# Editing a nanobody against a DUF1877 domain-containing protein

The target, a DUF1877 domain-containing protein from Intrasporangiaceae: MGMTVVARELDSEQLASLLADPSIANDLILDEDEDEDEDEDGSDGWLDLDKAWHGVHFLLTGAAWGTDNPLGGAVLGGREVGEDDGYGPPRLLEPDLVREVAEALGVVTDAELRARFDPEEMQRLDIYPQIWEESDILDEYLLPNVQQLRAFYVRAAAHDAAVLIVVQ

The starting nanobody, numbered sequentially along the chain: QVQLQESGGGLVQAGGSLRLSCAASGILISFVNAAWYRQTPGKQRERIAIITDDGRTGYVDSVKGRFTISRDDAKNTMYLQMNSLIPEDTAVYYCNLLRITLSGGTHFWGRGTQVTVSS

Backbone model:
């Protein structure tokens, strides 16, 4: 058992449906469009941060929580929608915020991220799932997930999409 | 509504063993990080052992090899097996659960149980 975070782009029709009836948020995450070409061409419209989400947030912001700038919005931003299934309700970023996040992710450097990596501080701040002392975790797990996050938001912004974030 | 009840503390001679239990209600222990803390008078509480919601464990150096944290999800109970006890282990031991959501973390604390190790 554990907290895995996934995110999905929402087009304008999906966003409108969600705003009209927030209870469909989990259905939108589970809505596997059977257009297999999209799945075969990669993770377009979907992002799976696995259990890296909290570590990624810490690398982007230097803090355990908080969304004062667009980087803080990438994982923990948006507003709550729908029902809480035990790990908190889904979160929605509307297209304007998605673009702001994408722009901020585009200028953050690997050097800045490496400078923020601090396993002792991450353990002290209870950064989930508290695996940060494992060897090679930064280069083999955290940084690749930041790269995936950046690519996801760049695509979402290019599509003028909203983003729905859910804990599974 | 969350309630944590520690048990198993007491007085023990150096070299002895104790097993602490923390029974939880109002929250499922399998959905949270669980930890044992200890505190001596005049000092801040120290986290000494943790078991994550996916079952990984961690320990501070002073207890590694002597203490083992575990849980029984069916009984909704966390344990701390303490072996080779030394007088420096004398403290109040607290059960702690940390529920993390995308909105933040919430700590739930037990009332504590005294462990006294005599030479």
């Amino acid at each position: 058992m554990g907290m895995t975070v996934v995110a999905r782009e929402l087009d304008s029709e999906q966003l409108a449906s969600l705003l009209a009836d927030p209870s469909i948020a989990n259905d939108l995450i589970l809505d596997e469009d059977e257009d297999e070409d999209e799945d075969e061409d990669g993770s377009d419209g979907w992002l799976d941060l696995d259990k890296a989400w909290h570590g990624v947030h810490f690398l982007l912001t230097g803090a355990a929580w908080g969304t004062d700038n667009p980087l803080g919005g990438a994982v923990l931003g948006g507003r709550e929608v729908g029902e809480d299934d035990g790990y908190g309700p889904p979160r929605l970023l509307e297209p304007d915020l998605v673009r702001e996040v994408a722009e901020a992710l585009g200028v953050v450097t690997d050097a800045e991220l490496r400078a923020r990596f601090d396993p002792e501080e991450m353990q002290r701040l209870d950064i989930y799932p508290q695996i940060w002392e494992e060897s090679d975790i930064l280069d083999e797990y955290l940084l690749p997930n930041v790269q995936q996050l950046r690519a996801f938001y760049v695509r979402a912004a290019a599509h003028d999409a909203a983003v729905l974030i859910v804990v599974q | 509504q969350v309630q944590l009840q520690e048990s198993g503390g007491g007085l023990v001679q150096a070299g002895g063993s104790l097993r602490l239990s923390c029974a939880a209600s109002g929250i499922l222990i399998s959905f949270v990080n669980a930890a044992w803390y200890r505190q001596t008078p005049g000092k801040q509480r120290e986290r000494i052992a943790i078991i994550t919601d996916d079952g990984r464990t961690g320990y501070v150096d002073s207890v590694k090899g002597r203490f083992t944290i575990s849980r029984d999800d069916a009984k909704n109970t966390m344990y701390l097996q303490m072996n080779s006890l030394i007088p420096e282990d004398t403290a109040v031991y607290y059960c702690n659960l940390l529920r993390i959501t995308l909105s933040g973390g919430t700590h739930f604390w037990g009332r504590g149980t005294q462990v006294t190790v005599s030479s």

All structures and binding outcomes here are computed rather than measured.

Step 1. L98F/S103D/G105K is predicted to bind worse than the starting design. These CDR3 edits add an aromatic ring and opposing charges, but neither design settles reliably on the target, so contacts cannot explain the difference. The start remains the running best.

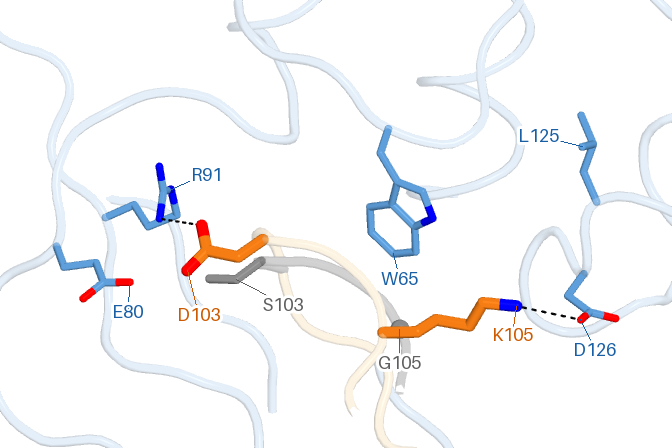
S103D and G105K near target W65, E80 and R91, with old side chains gray, new ones orange and target residues blue. Dashes in these pictures mark polar contacts in a single prediction; the discussion ignores those that don't recur across predictions.

Step 2. For R56N/T101R, the predicted effect is positive, and a defined complex emerges. In CDR3, R101 forms a salt bridge with target D84 and lies against Y87 and G88, while N56 in CDR2 only grazes target P129 and I131. Arginine's long, positively charged side chain suits this acidic loop and may be the main contributor, though neither edit is tested alone. Both enter the running best.

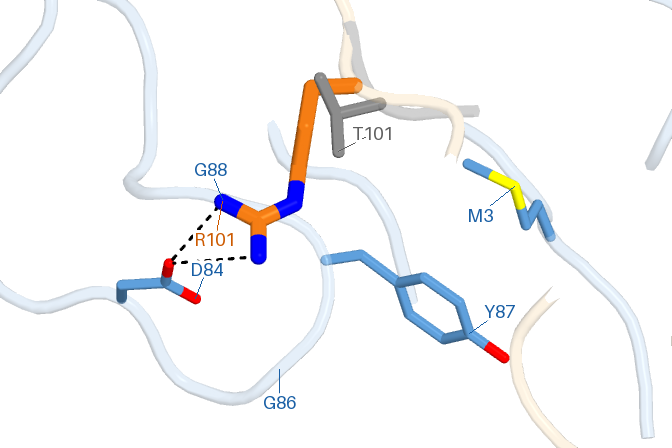
T101R with target D84, G86, Y87 and G88.

Step 3. D53H/L102V is predicted to bind far worse. In the running best, D53 hydrogen-bonds to target Y128, and L102 nestles among target W53, L76, R91 and V167. The variant has no dependable binding position. Histidine removes the negative charge, and valine may be too short for that largely hydrophobic pocket.

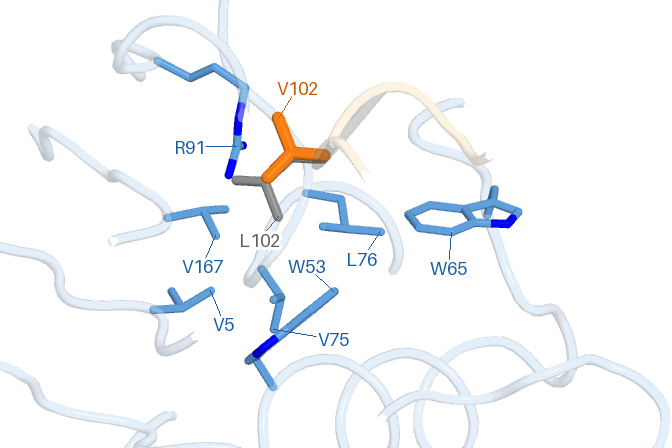
L102V among target W53, L76, R91 and V167.

Step 4. With D53E/N56E, the predicted effect is strongly negative, and the complex becomes uncertain. Glutamate keeps the charge of D53 but adds length, which may disturb the hydrogen bond to target Y128. E56 also puts a charge where asparagine skirted the nonpolar target residues P129 and I131.

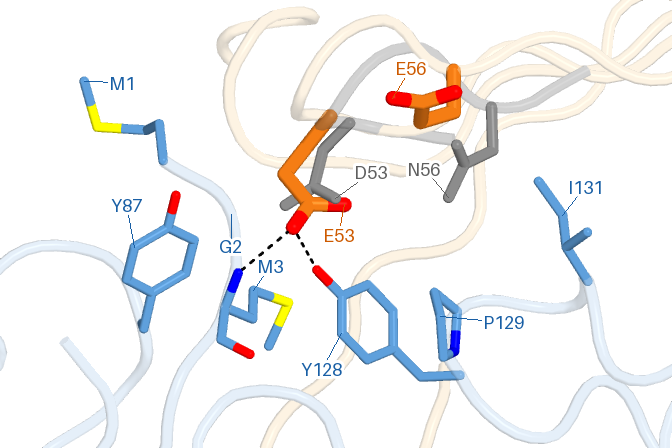
D53E and N56E near target Y128, P129 and I131.

Step 5. D54G/N56H is also predicted to bind much worse, with no reliable placement. Glycine removes the salt bridge from binder D54 to target K51, and histidine replaces a peripheral asparagine. Losing the charge pair may be costly in this version of CDR2.

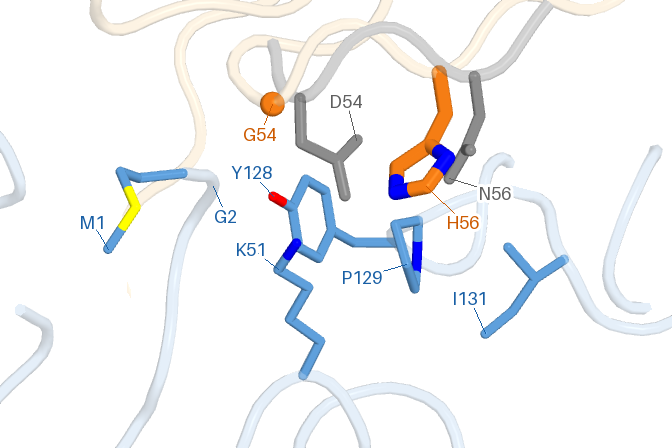
D54G and N56H near target K51, P129 and I131.

Step 6. T52E/R101N/L102F/G105I has a large negative predicted effect and leaves the binding mode unresolved. Asparagine cannot reproduce the R101 salt bridge to target D84, and phenylalanine may fit the leucine's pocket poorly. Glutamate brings charge to where T52 met target P129 and Q130, and isoleucine adds bulk near target W65. Any of these could contribute.

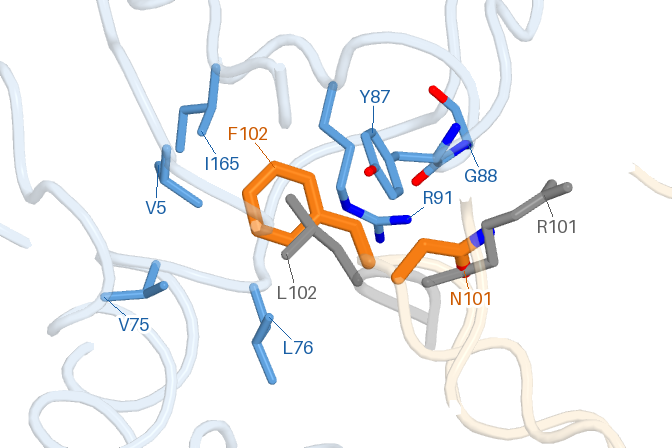
L102F and R101N with target L76, Y87, G88 and R91.

Step 7. T52I/G55E/N56H/G105P is predicted to bind better and becomes the running best. I52 keeps threonine's contacts with target P129 and Q130 and adds Y128. P105 rests on target W65, which glycine hardly reached. Both place nonpolar surface against aromatic rings, a plausible source of the gain. E55 and H56 only brush target K51 and I131, respectively.

Elsewhere, binder D53 takes over the K51 salt bridge from D54, binder F31 gains contact with target G86, and binder I50 loses target Q130. N56H, also present in step 5, is evidently acceptable in this setting.

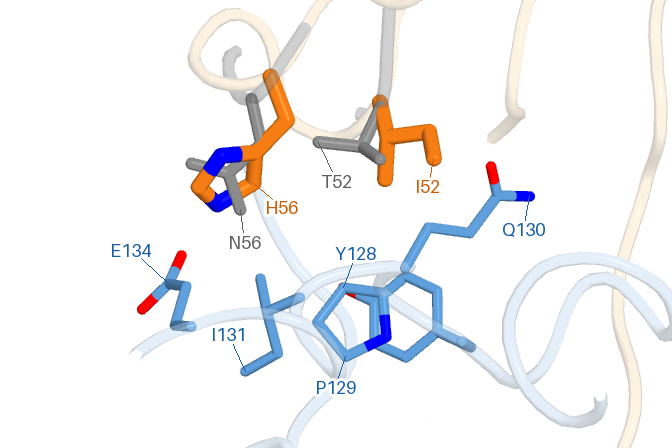
T52I and N56H beside target Y128, P129, Q130 and I131.

Step 8. I52M/R101L/G104Y is predicted to bind far worse, and its position on the target is unclear. Leucine can supply neither the R101 salt bridge to target D84 nor its hydrogen bond to the G86 backbone. Flexible methionine may also fit target Y128 and P129 less well than isoleucine, and tyrosine may crowd the CDR3 loop near target W65.

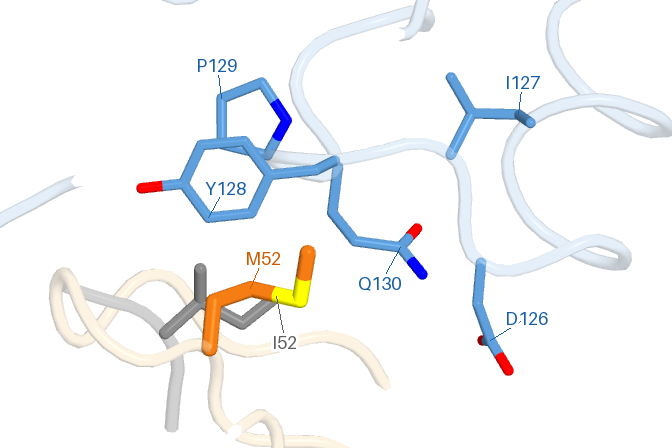
I52M beside target Y128, P129 and Q130.

Step 9. S30M/F31Y/D54T/E55Q leaves predicted binding about the same, so the running best stands. In CDR1, Y31 retains the contact with target Y87 but loses G86, and M30 touches Y87 as lightly as serine did. T54 stays marginal at target M1, while Q55 gives up a faint contact with target K51. These mostly peripheral positions appear tolerant.

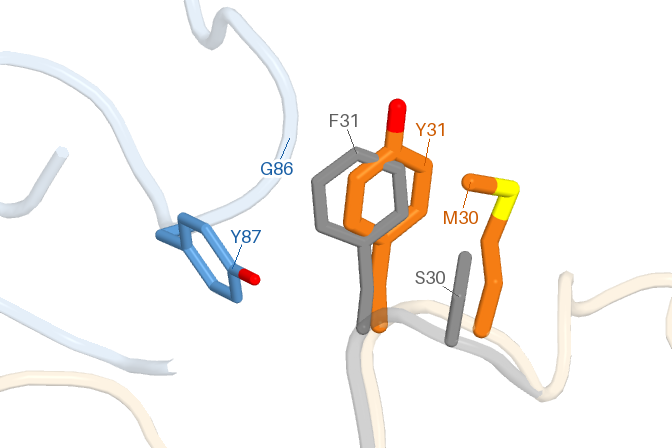
F31Y and S30M near target G86 and Y87.

Step 10. For N33D/I52R/S103M, the predicted effect is sharply negative, and no clear complex remains. Arginine puts a long, charged group where I52 fitted against target Y128, P129 and Q130, a likely mismatch. The other edits alter slight contacts, those of N33 with target Y128 and S103 with target E80 and R91.

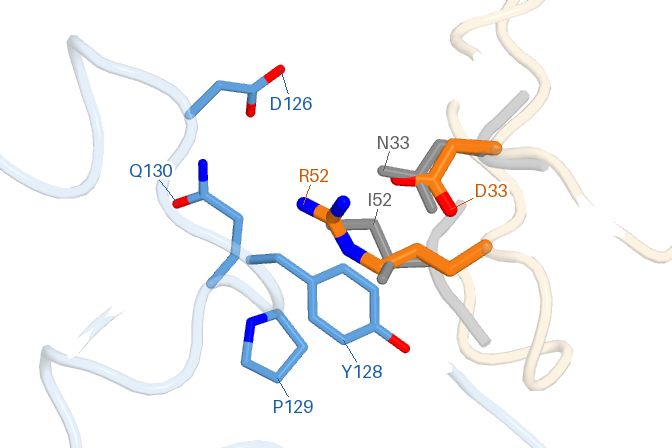
I52R and N33D near target D126, Y128, P129 and Q130.

Step 11. N33E/D54G/G58I is predicted to bind better, and all three edits join the running best. I58 leans on target Q130, where glycine made no lasting contact, and binder H56 gains a hydrogen bond to the Q130 backbone. E33 lightly touches target Y128 and Q130, while binder I100 loses Y128. A closer fit around Q130 may explain the gain.

G54 gives up only a weak contact with target M1. Unlike in step 5, binder D53 already pairs with target K51, which may be why D54 is now dispensable.

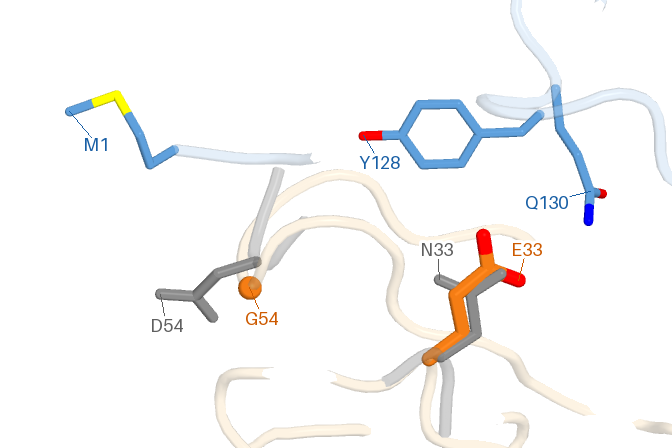
N33E and D54G with target M1, Y128 and Q130.

Step 12. S30M/F31Y/I58W/L102V is predicted to bind much worse and cannot be placed with certainty. The CDR1 edits were tolerated in step 9, so suspicion falls on the others. Tryptophan may be too large against target Q130, and valine, as in step 3, may underfill the pocket at target L76 and V167.

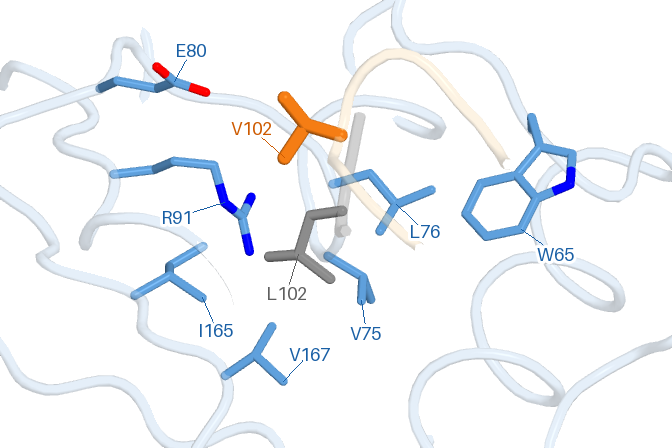
L102V among target L76, R91, I165 and V167.

Step 13. The predicted effect of F31G/E33M/G104D is strongly negative, with no settled binding mode. Glycine removes the ring that covered target G86 and Y87, whereas the tolerated Y31 kept one. Methionine removes a charge near target Y128 and Q130, and aspartate adds one near target W65, so the ring's share is uncertain.

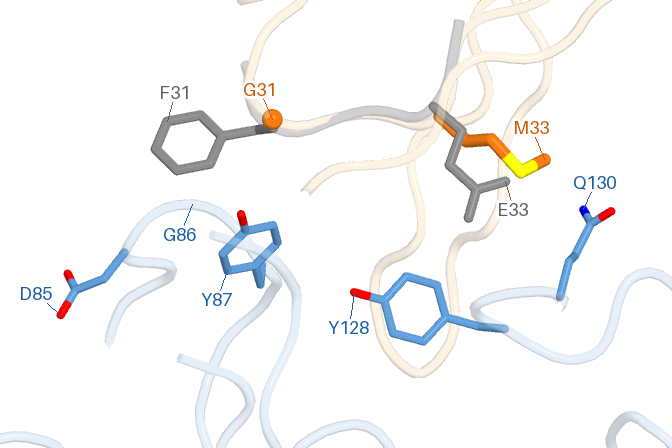
E33M and F31G, laid onto the earlier design's pose, near target G86, Y87, Y128 and Q130.

Step 14. T57I/H107D makes essentially no difference to predicted binding. Neither position holds a steady target contact before or after the edits, consistent with the neutral result. The running best is unchanged.

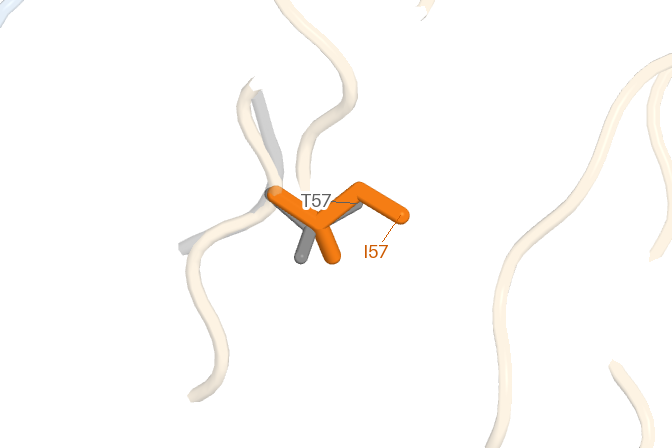
T57I, with no target residue close enough to be drawn.

Step 15. H56K/G104M/P105V is predicted to bind far worse, and the interface is no longer well defined. Lysine may not preserve the hydrogen bond from H56 to the target Q130 backbone, and valine replaces the proline ring on target W65. Every replacement of binder G104 accompanies a large predicted loss, suggesting that the loop needs glycine, although none is tested alone.

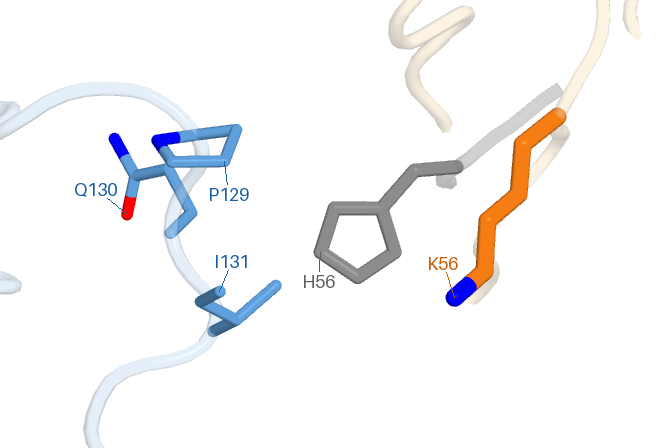
H56K beside target P129, Q130 and I131.

Step 16. E33R/I58E/L102Y/S103D has a large negative predicted effect, despite new polar contacts. R33 forms a salt bridge with target D126 and a hydrogen bond to Q130, and binder R101 gains a salt bridge with target E80. Y102 hydrogen-bonds to target E80 and the Y87 backbone, and binder I100 regains target Y128.

However, Y102 abandons target W53, L76 and V167, and D103 sits near the like-charged target E80. E58 has only a slight hold on target Q130, and binder F31 and R101 both lose target G86. The added polar bonds apparently cannot offset the lost packing and the charge repulsion.

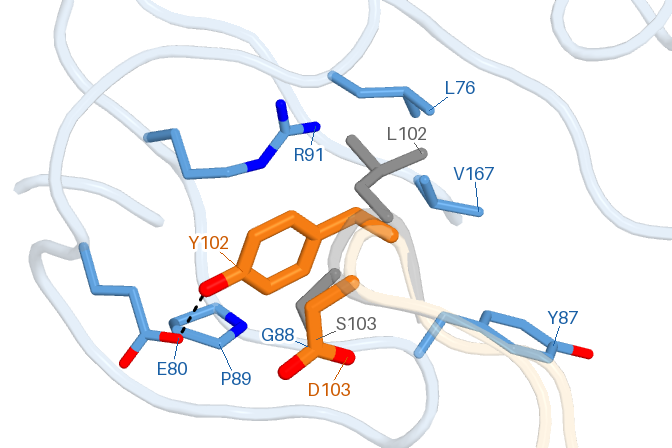
L102Y and S103D near target L76, E80, Y87 and R91.

Step 17. E33R/D53Y/I100V/L102N is predicted to bind far worse and finds no reliable position. Tyrosine cannot keep the D53 salt bridge with target K51. Valine shortens the side chain lying against target M3, W53 and W65, and asparagine makes the leucine's pocket position polar. These losses plausibly outweigh anything R33 offers.

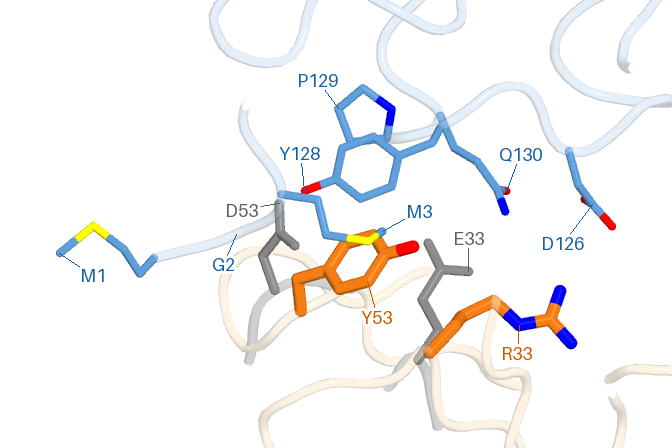
D53Y and E33R, laid onto the earlier design's pose, near target M1, G2, D126 and Y128.

The best design overall comes from step 11 and carries N33E/T52I/D54G/G55E/R56H/G58I/T101R/G105P. It is predicted to bind far better than the start, with a well-defined modelled interface.

Its sequence is: QVQLQESGGGLVQAGGSLRLSCAASGILISFVEAAWYRQTPGKQRERIAIIIDGEHTIYVDSVKGRFTISRDDAKNTMYLQMNSLIPEDTAVYYCNLLRIRLSGPTHFWGRGTQVTVSS

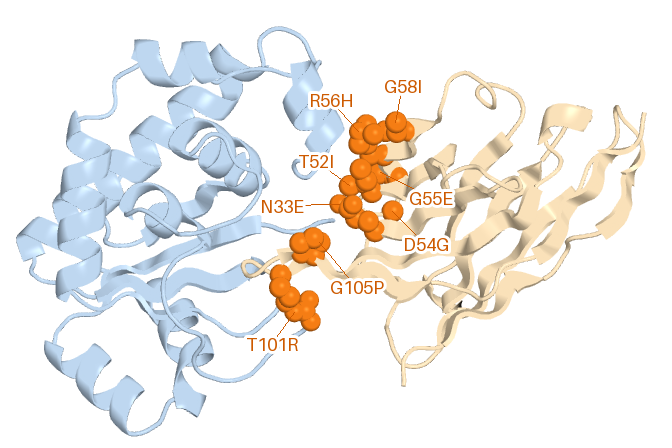
The whole final complex, with the target pale blue, the binder pale orange and side chains that differ from the start as orange spheres.

The predictions favor a binder that combines fitted hydrophobic side chains with well-placed charges, though each preference is inferred from grouped edits. In CDR3, they favor leucine at 102 for the pocket of target W53, L76, R91 and V167, isoleucine at 100 against target M3, W53 and W65, and proline at 105 on target W65. Arginine at 101 complements target D84 and the G86 backbone, while an aromatic ring at CDR1 position 31 covers target Y87.

In CDR2, the predictions favor aspartate at 53 for target K51 and Y128, isoleucines at 52 and 58 along target Y128 to Q130, and histidine at 56 for the Q130 backbone. Framework R47, never edited, pairs with target D126. Binder positions 30, 54, 55, 57 and 107 look more permissive, provided target K51 keeps an acidic partner. The predictions disfavor replacing D53, R101, L102 or G104, putting a charge at 52, and placing an acid beside target E80.